Side-chain replacements in a nanobody against ribosomal protein uL24

The target was bacterial large ribosomal subunit protein uL24: MPKAKKKTIEPVRIRLKKNDMIEVISGKEKGKTGKILKVVREKNQVVVEKVNMIKRHTRPSPTTGQGGIVEKEAPLHISKVMLICPKCAEASPFRLTQTAEGKKARVCRHCKELIDG

The starting nanobody, numbered sequentially rather than by an antibody scheme, was: QVQLVESGGGLVQAGGSLRLSCAASGFMWGNYYMAWFRRAPGKEREFVAAIWWVYGKTYYADSVKGRFTISRDHAKNTVSLQMNSLRPEDTAVYYCAAARPNLRLYGKEEGYDYWGQGTRVTVSA

A model of the two together, with the target as the first chain:
């Protein structure tokens, strides 16, 4: 008998998207807000504009030229961030639901409104 | 400690313009509503305009809609109020205020936790 198809169970925060606005809810960056620049799904991380800035020393090379210190956003684990709901303004968890059209959508757990519509 | 400091008030003739500015210290602007309220002599403080810092959404009292523009400047960590087509009834002390967002209270002064000292605007006839 064929195996039953495995249901995909993802933490809801993996459903964060590029361009979502988030608030950092723990750690040194707590309280900062920013736009998600990219999602690193295999590591459950996001890169957030102007959040978690690090300085990297680069050595001179053909690709970096004379080298120097570069600032860039380091990834943050999704457990440290929360979506700022565009409907109610709360940094709130969300649930996945299915719309009347059958598409998956995100629902704010605080105000119960659709986040994606 | 959060502090809000208003600037840009002064005397201007009716029909003129002024730009008010509100600078924050003691925190970074984050998920906050920022607002302007005003108090005319002998009157209660009234809502003028608000902006939701994170999304840039704006709200205006009907009496100023179309004449006043609230805006934010991420680089300067400031909120501004551009006031055009000023009228003598716009004469007031203008206060900057801030709070965590509450969609039901953005136009009400009890919804705001932090207040500036105010800047005086006088519009002569």
């Amino acid at each position: 008998m064929p195996k039953a198809k495995k249901k995909t169970i993802e933490p809801v925060r993996i459903r964060l998207k590029k361009n979502d606005m988030i608030e950092v809810i723990s750690g040194k960056e707590k309280g900062k807000t920013g736009k998600i620049l990219k999602v690193v799904r295999e590591k459950n991380q996001v890169v957030v504009e102007k959040v978690n800035m690090i300085k990297r020393h680069t050595r001179p090379s053909p690709t970096t030229g004379q080298g120097g210190i570069v600032e860039k956003e380091a990834p943050l684990h999704i457990s440290k961030v929360m979506l700022i709901c565009p409907k109610c303004a709360e940094a709130s968890p969300f649930r996945l639901t299915q719309t009347a059209e059958g598409k998956k959508a995100r629902v704010c757990r605080h105000c119960k409104e659709l986040i994606d519509g | 400690q959060v502090q809000l400091v208003e600037s840009g008030g002064g005397l201007v003739q009716a029909g003129g313009s002024l730009r008010l500015s509100c600078a924050a210290s003691g925190f970074m602007w984050g998920n906050y509503y920022m607002a302007w309220f005003r108090r005319a002599p002998g009157k209660e403080r009234e809502f003028v305009a608000a902006i939701w810092w994170v999304y840039g959404k704006t709200y205006y009292a009907d009496s100023v809609k179309g004449r006043f523009t609230i805006s934010r400047d991420h680089a300067k960590n400031t909120v501004s109020l551009q006031m055009n087509s000023l009228r003598p009834e716009d004469t007031a002390v203008y206060y900057c205020a801030a709070a965590r967002p509450n969609l039901r209270l953005y136009g009400k002064e009890e919804g705001y936790d932090y207040w500036g000292q105010g800047t005086r605007v006088t519009v002569s006839a």

All structures and binding effects here were computed, not measured, and may be mistaken.

The first step was G30->H, and predicted binding strength came out lower than for the starting design. G30, in the binder's CDR1, had only grazed target T33. Histidine could reach further, but the variant had no reliable pose to show what it did.

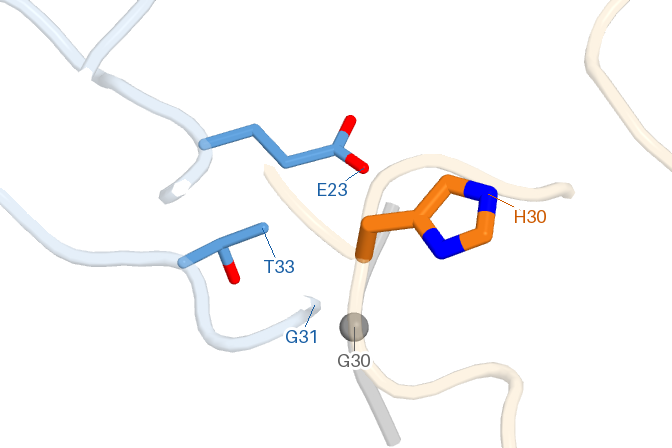
G30->H near target E23, G31 and T33, with the old side chain in gray, the new one in orange and target residues in blue. Each close-up shows one of several predicted models, with close polar atoms joined by dashes; the text counts only contacts that most of the models share.

After Y33->N, W52->R and R100->Y together, modelled affinity stood below that of the start. Binder Y33 had brushed target A89, W52 had rested on target P86 and A89, and R100 had formed a salt bridge with target E23. Tyrosine cannot supply that charge, but the new arrangement was uncertain and no single replacement could be blamed.

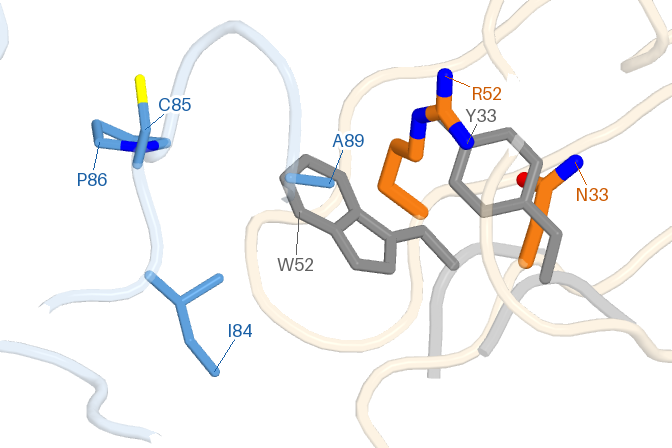
W52->R and Y33->N near target I84, C85, P86 and A89.

With W52->Y in CDR2, the binder was expected to bind less tightly than the start. Another aromatic ring apparently could not stand in for tryptophan against target P86 and A89, though where the tyrosine sat was unresolved.

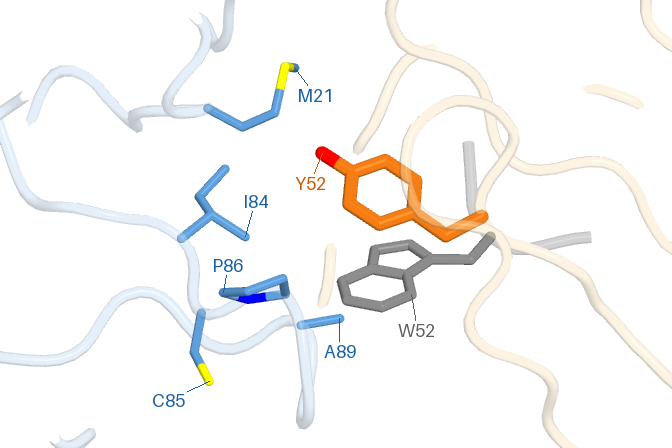
W52->Y near target M21, I84, C85, P86 and A89.

My read on the prediction for V54->L was a probable loss in affinity relative to the start. This CDR2 valine had nestled against target M21, T33 and I84. Leucine may have been too long for that largely nonpolar patch, but there was no dependable structure to check.

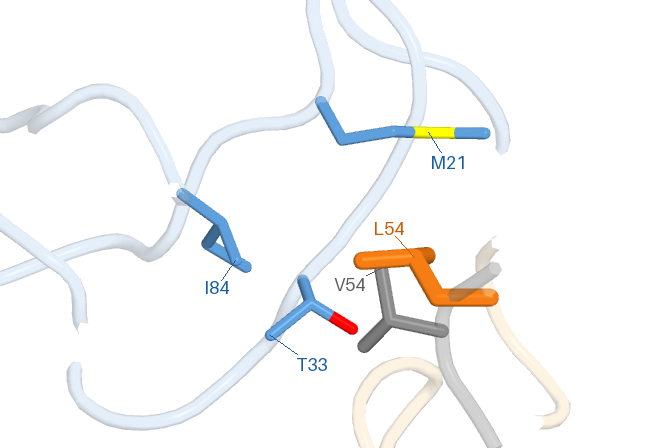
V54->L near target M21, T33 and I84.

The next step made W52->N, and predicted binding was enhanced, so this variant became the current lead. Asparagine kept the contact with target A89 and gave up P86, while binder Y55 gained packing against target C85 and A89. Perhaps the smaller side chain let the neighboring tyrosine settle closer.

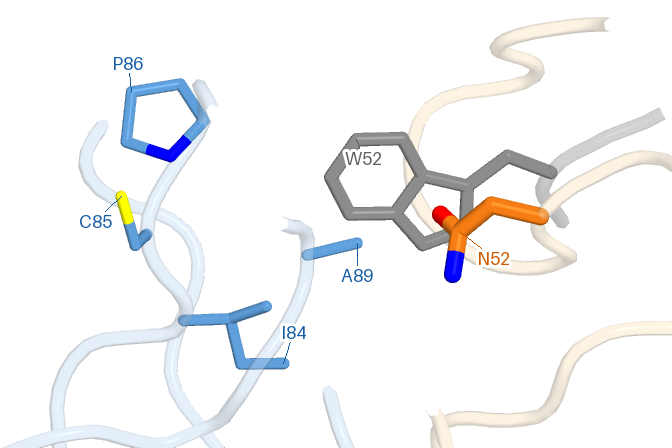
W52->N near target I84, C85, P86 and A89.

With G30->H, Y33->D and N52->W, the modelled association seemed to improve on the current lead, and all three were carried forward. Where glycine had skimmed target G31 and T33, H30 lay against K32 and T33, made a backbone-to-backbone hydrogen bond with G31 and bonded to the backbone of T33. Binder D33 held no steady contact, whereas Y33 had leaned on target A89. The restored W52 covered target K87 and C88 as well as A89, and binder Y55 lost its A89 contact.

This design differed from the first step's variant only by Y33->D, so aspartate was favored there, at least alongside H30. Its effect was presumably indirect, perhaps giving CDR1 room to seat.

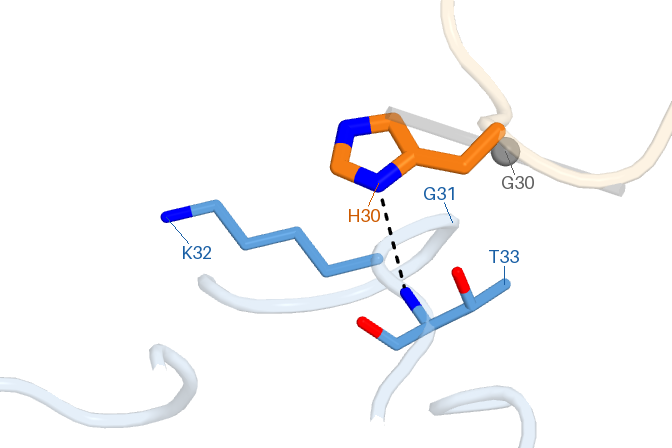
G30->H near target G31, K32 and T33.

Predicted binding strength for Y55->M was far lower than for the current lead. The CDR2 tyrosine had spanned target M21, I84, C85 and P86 and hydrogen-bonded to the backbone of I84. Methionine has neither ring nor hydroxyl, a plausible explanation, although the variant could not be placed with confidence.

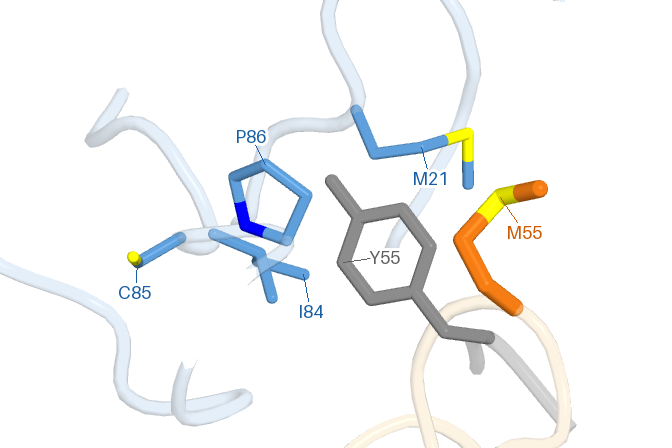
Y55->M, overlaid on the earlier design's pose, near target M21, I84, C85 and P86.

Computed affinity after V54->I, R100->K and P101->A stood far below that of the current lead. Conservative as they looked, these replacements altered the valine on target M21, T33 and I84, the salt bridge partner of target E23, and the CDR3 proline on target A89 and E90. No trustworthy pose emerged, and their effects could not be separated.

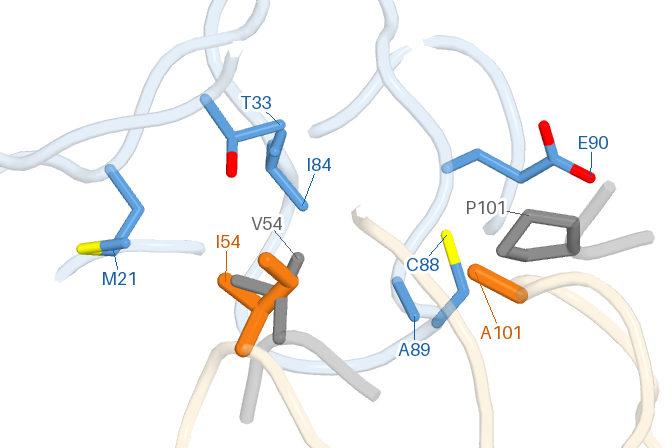
V54->I and P101->A near target M21, T33, I84, C88, A89 and E90.

With Y55->F, the binder was expected to bind much less tightly. The ring still met target M21, I84, C85 and P86, and even added A89. However, the hydrogen bond to the I84 backbone vanished, and binder V54 lost contact with target T33. I inferred that the hydroxyl anchored CDR2 in a way that packing alone could not.

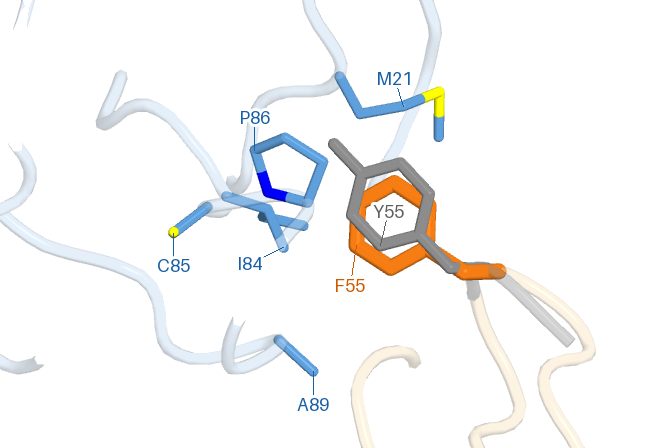
Y55->F near target M21, I84, C85, P86 and A89.

I read the prediction for W52->S, Y55->F and L103->G as probably a large loss in affinity. Binder W52 had covered target K87 through A89, while L103 had touched target C88 and C111 and made a backbone hydrogen bond to E90. The new contacts were unclear, and losing the Y55 hydroxyl might have been enough by itself.

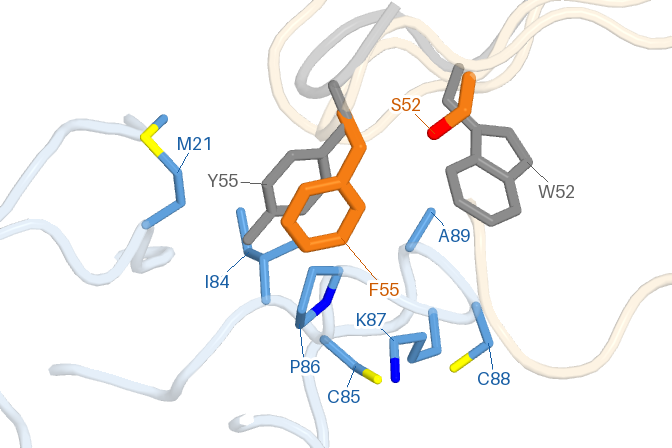
Y55->F and W52->S, overlaid on the earlier design's pose, near target M21 and I84 through A89.

Another step combined W29->S, H30->S and Y55->F, and predicted binding was severely impaired. Binder W29 had rested on target G31, and H30 on target K32 and T33. Serines would cover less of that surface, but the geometry was uncertain and Y55->F again confounded the comparison.

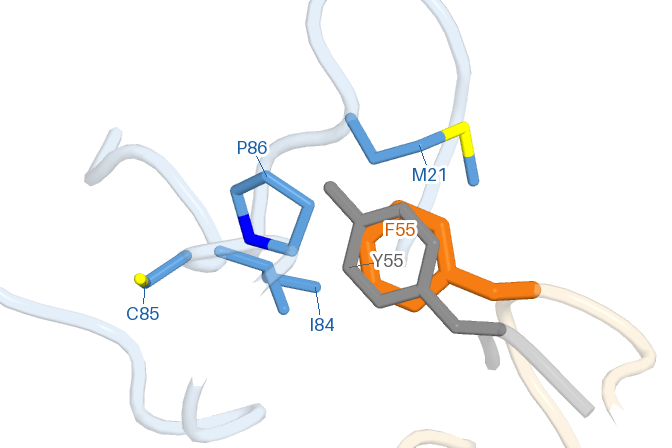
Y55->F near target M21, I84, C85 and P86.

With R100->N, the modelled association seemed to deteriorate sharply. The CDR3 arginine had paired with target E23, and short, neutral asparagine cannot form a salt bridge. Although the variant had no credible pose, this lone replacement suggested that the charge pair mattered.

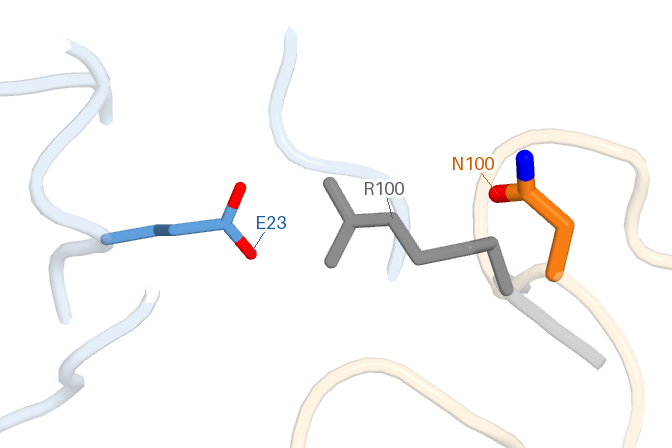
R100->N, overlaid on the earlier design's pose, near target E23.

For H30->Y, computed binding strength was lower than for the current lead. Tyrosine lay against target G31 only, giving up histidine's packing on K32 and T33 and its hydrogen bonds to the target backbone. The larger ring probably kept CDR1 from lying close along that strand.

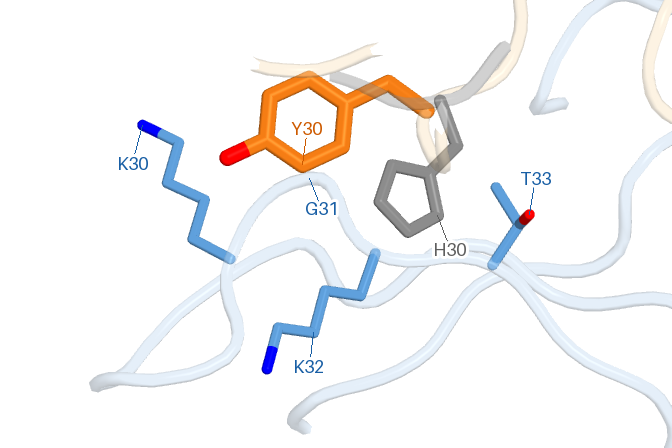
H30->Y near target K30, G31, K32 and T33.

After H30->L, W52->V and L103->V, predicted affinity stood far below that of the current lead. Binder H30 had engaged the target's G31 to T33 strand, while W52 and L103 had both touched its loop at C88. Simply being hydrophobic was apparently not enough, but without a settled structure I could not apportion the loss.

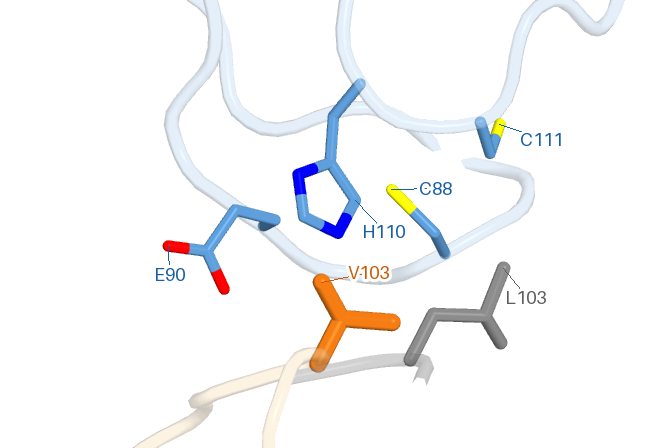
L103->V near target C88, E90, H110 and C111.

With W29->S, W52->S and Y55->F, the binder was expected to bind far less tightly. This removed the rings that had met target G31 and K87 through A89, along with the hydroxyl facing target I84. The pose was indeterminate, and since Y55->F was costly alone, the result said little about either tryptophan.

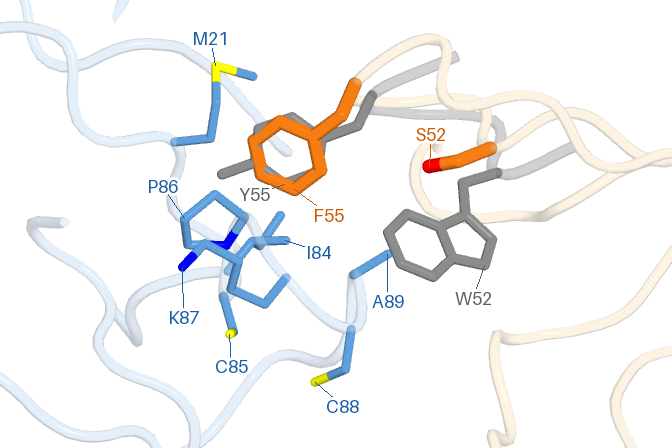
Y55->F and W52->S near target M21 and I84 through A89.

My read on P101->Y, as modelled, was a probable steep loss in affinity. Proline had sat against target A89 and E90. Tyrosine may have crowded that loop or removed a useful restraint on the CDR3 backbone, and no reliable complex distinguished the two.

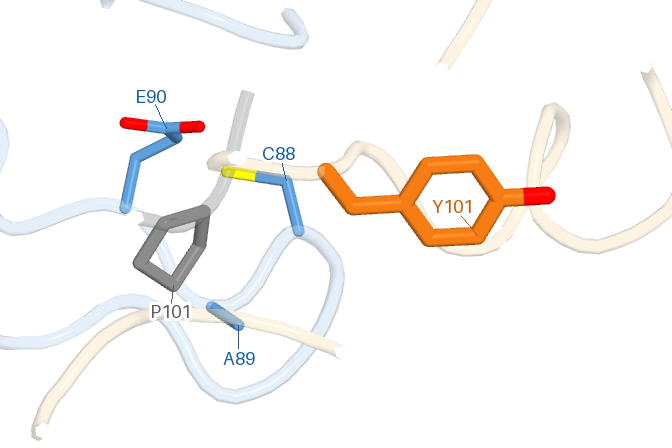
P101->Y near target C88, A89 and E90.

The binder was then changed by H30->Q, which enhanced predicted binding and made this variant the current lead. Glutamine kept the packing on target K32 and T33 and the bonds to the G31 and T33 backbone, and added a hydrogen bond to the T33 side chain. Its slim, flexible amide likely reached the threonine hydroxyl more easily than a ring could.

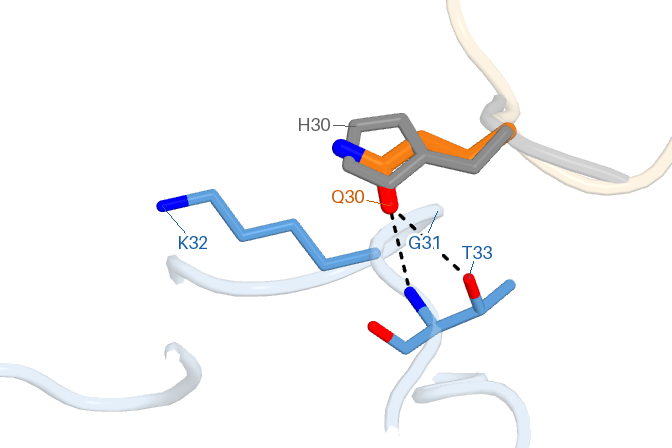
H30->Q near target G31, K32 and T33.

With Y106->M, the computed association seemed to deteriorate greatly. This CDR3 tyrosine had pressed against target C88 and bonded to its backbone, whereas methionine found no lasting contact. Binder L103 gained packing on target C88 but lost its backbone bond to E90. Binder P101 also left target E90, and binder W29 left target E23, suggesting that Y106 helped position the wider interface.

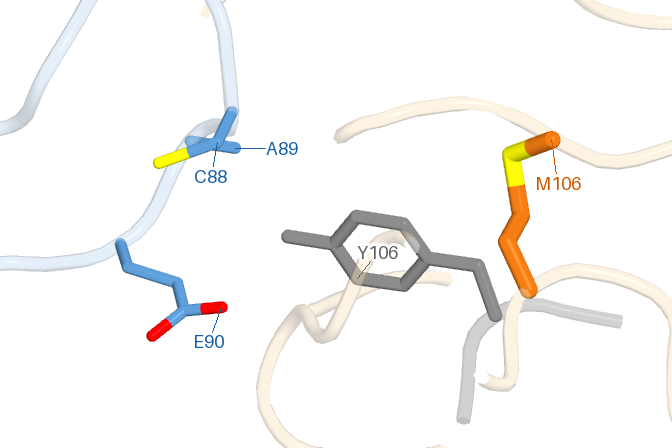
Y106->M near target C88, A89 and E90.

The best design overall was therefore the H30->Q variant, which differed from the start by G30->Q and Y33->D. It was predicted to bind far better than the start, with moderate confidence in its interface: QVQLVESGGGLVQAGGSLRLSCAASGFMWQNYDMAWFRRAPGKEREFVAAIWWVYGKTYYADSVKGRFTISRDHAKNTVSLQMNSLRPEDTAVYYCAAARPNLRLYGKEEGYDYWGQGTRVTVSA

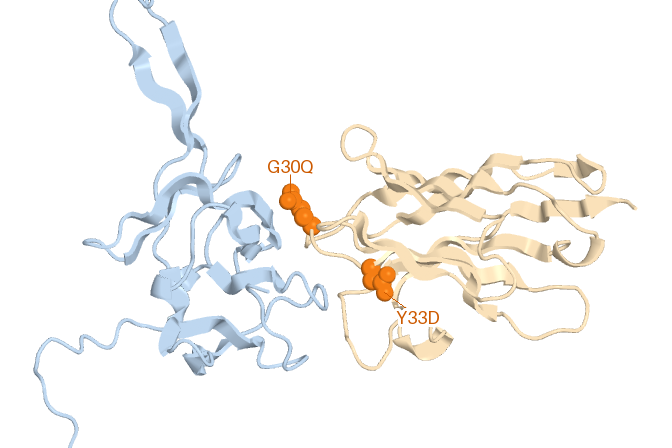
The whole final complex, with the target in pale blue, the binder in pale orange and the side chains that differ from the start as orange spheres.

Taken together, the predictions favored a binder that paired close packing with hydrogen bonds to the target's backbone. That meant tyrosines at binder positions 55 and 106, bonding to target I84 and C88, and glutamine at 30 along the target's G31 to T33 strand, accompanied by aspartate at binder position 33. They also favored arginine at 100 opposite target E23, compact valine at 54 on target M21, T33 and I84, and proline at 101 against target A89 and E90.

Binder position 52 was less clear-cut: asparagine beat tryptophan in the starting background, yet the best design carried tryptophan. Binder W29, N31 and L103 also made contacts but were never varied alone. The changes to avoid, as modelled, were stripping either anchoring tyrosine of its hydrogen bond, neutralizing R100, lengthening V54, and putting tyrosine at 30, 52 or 101.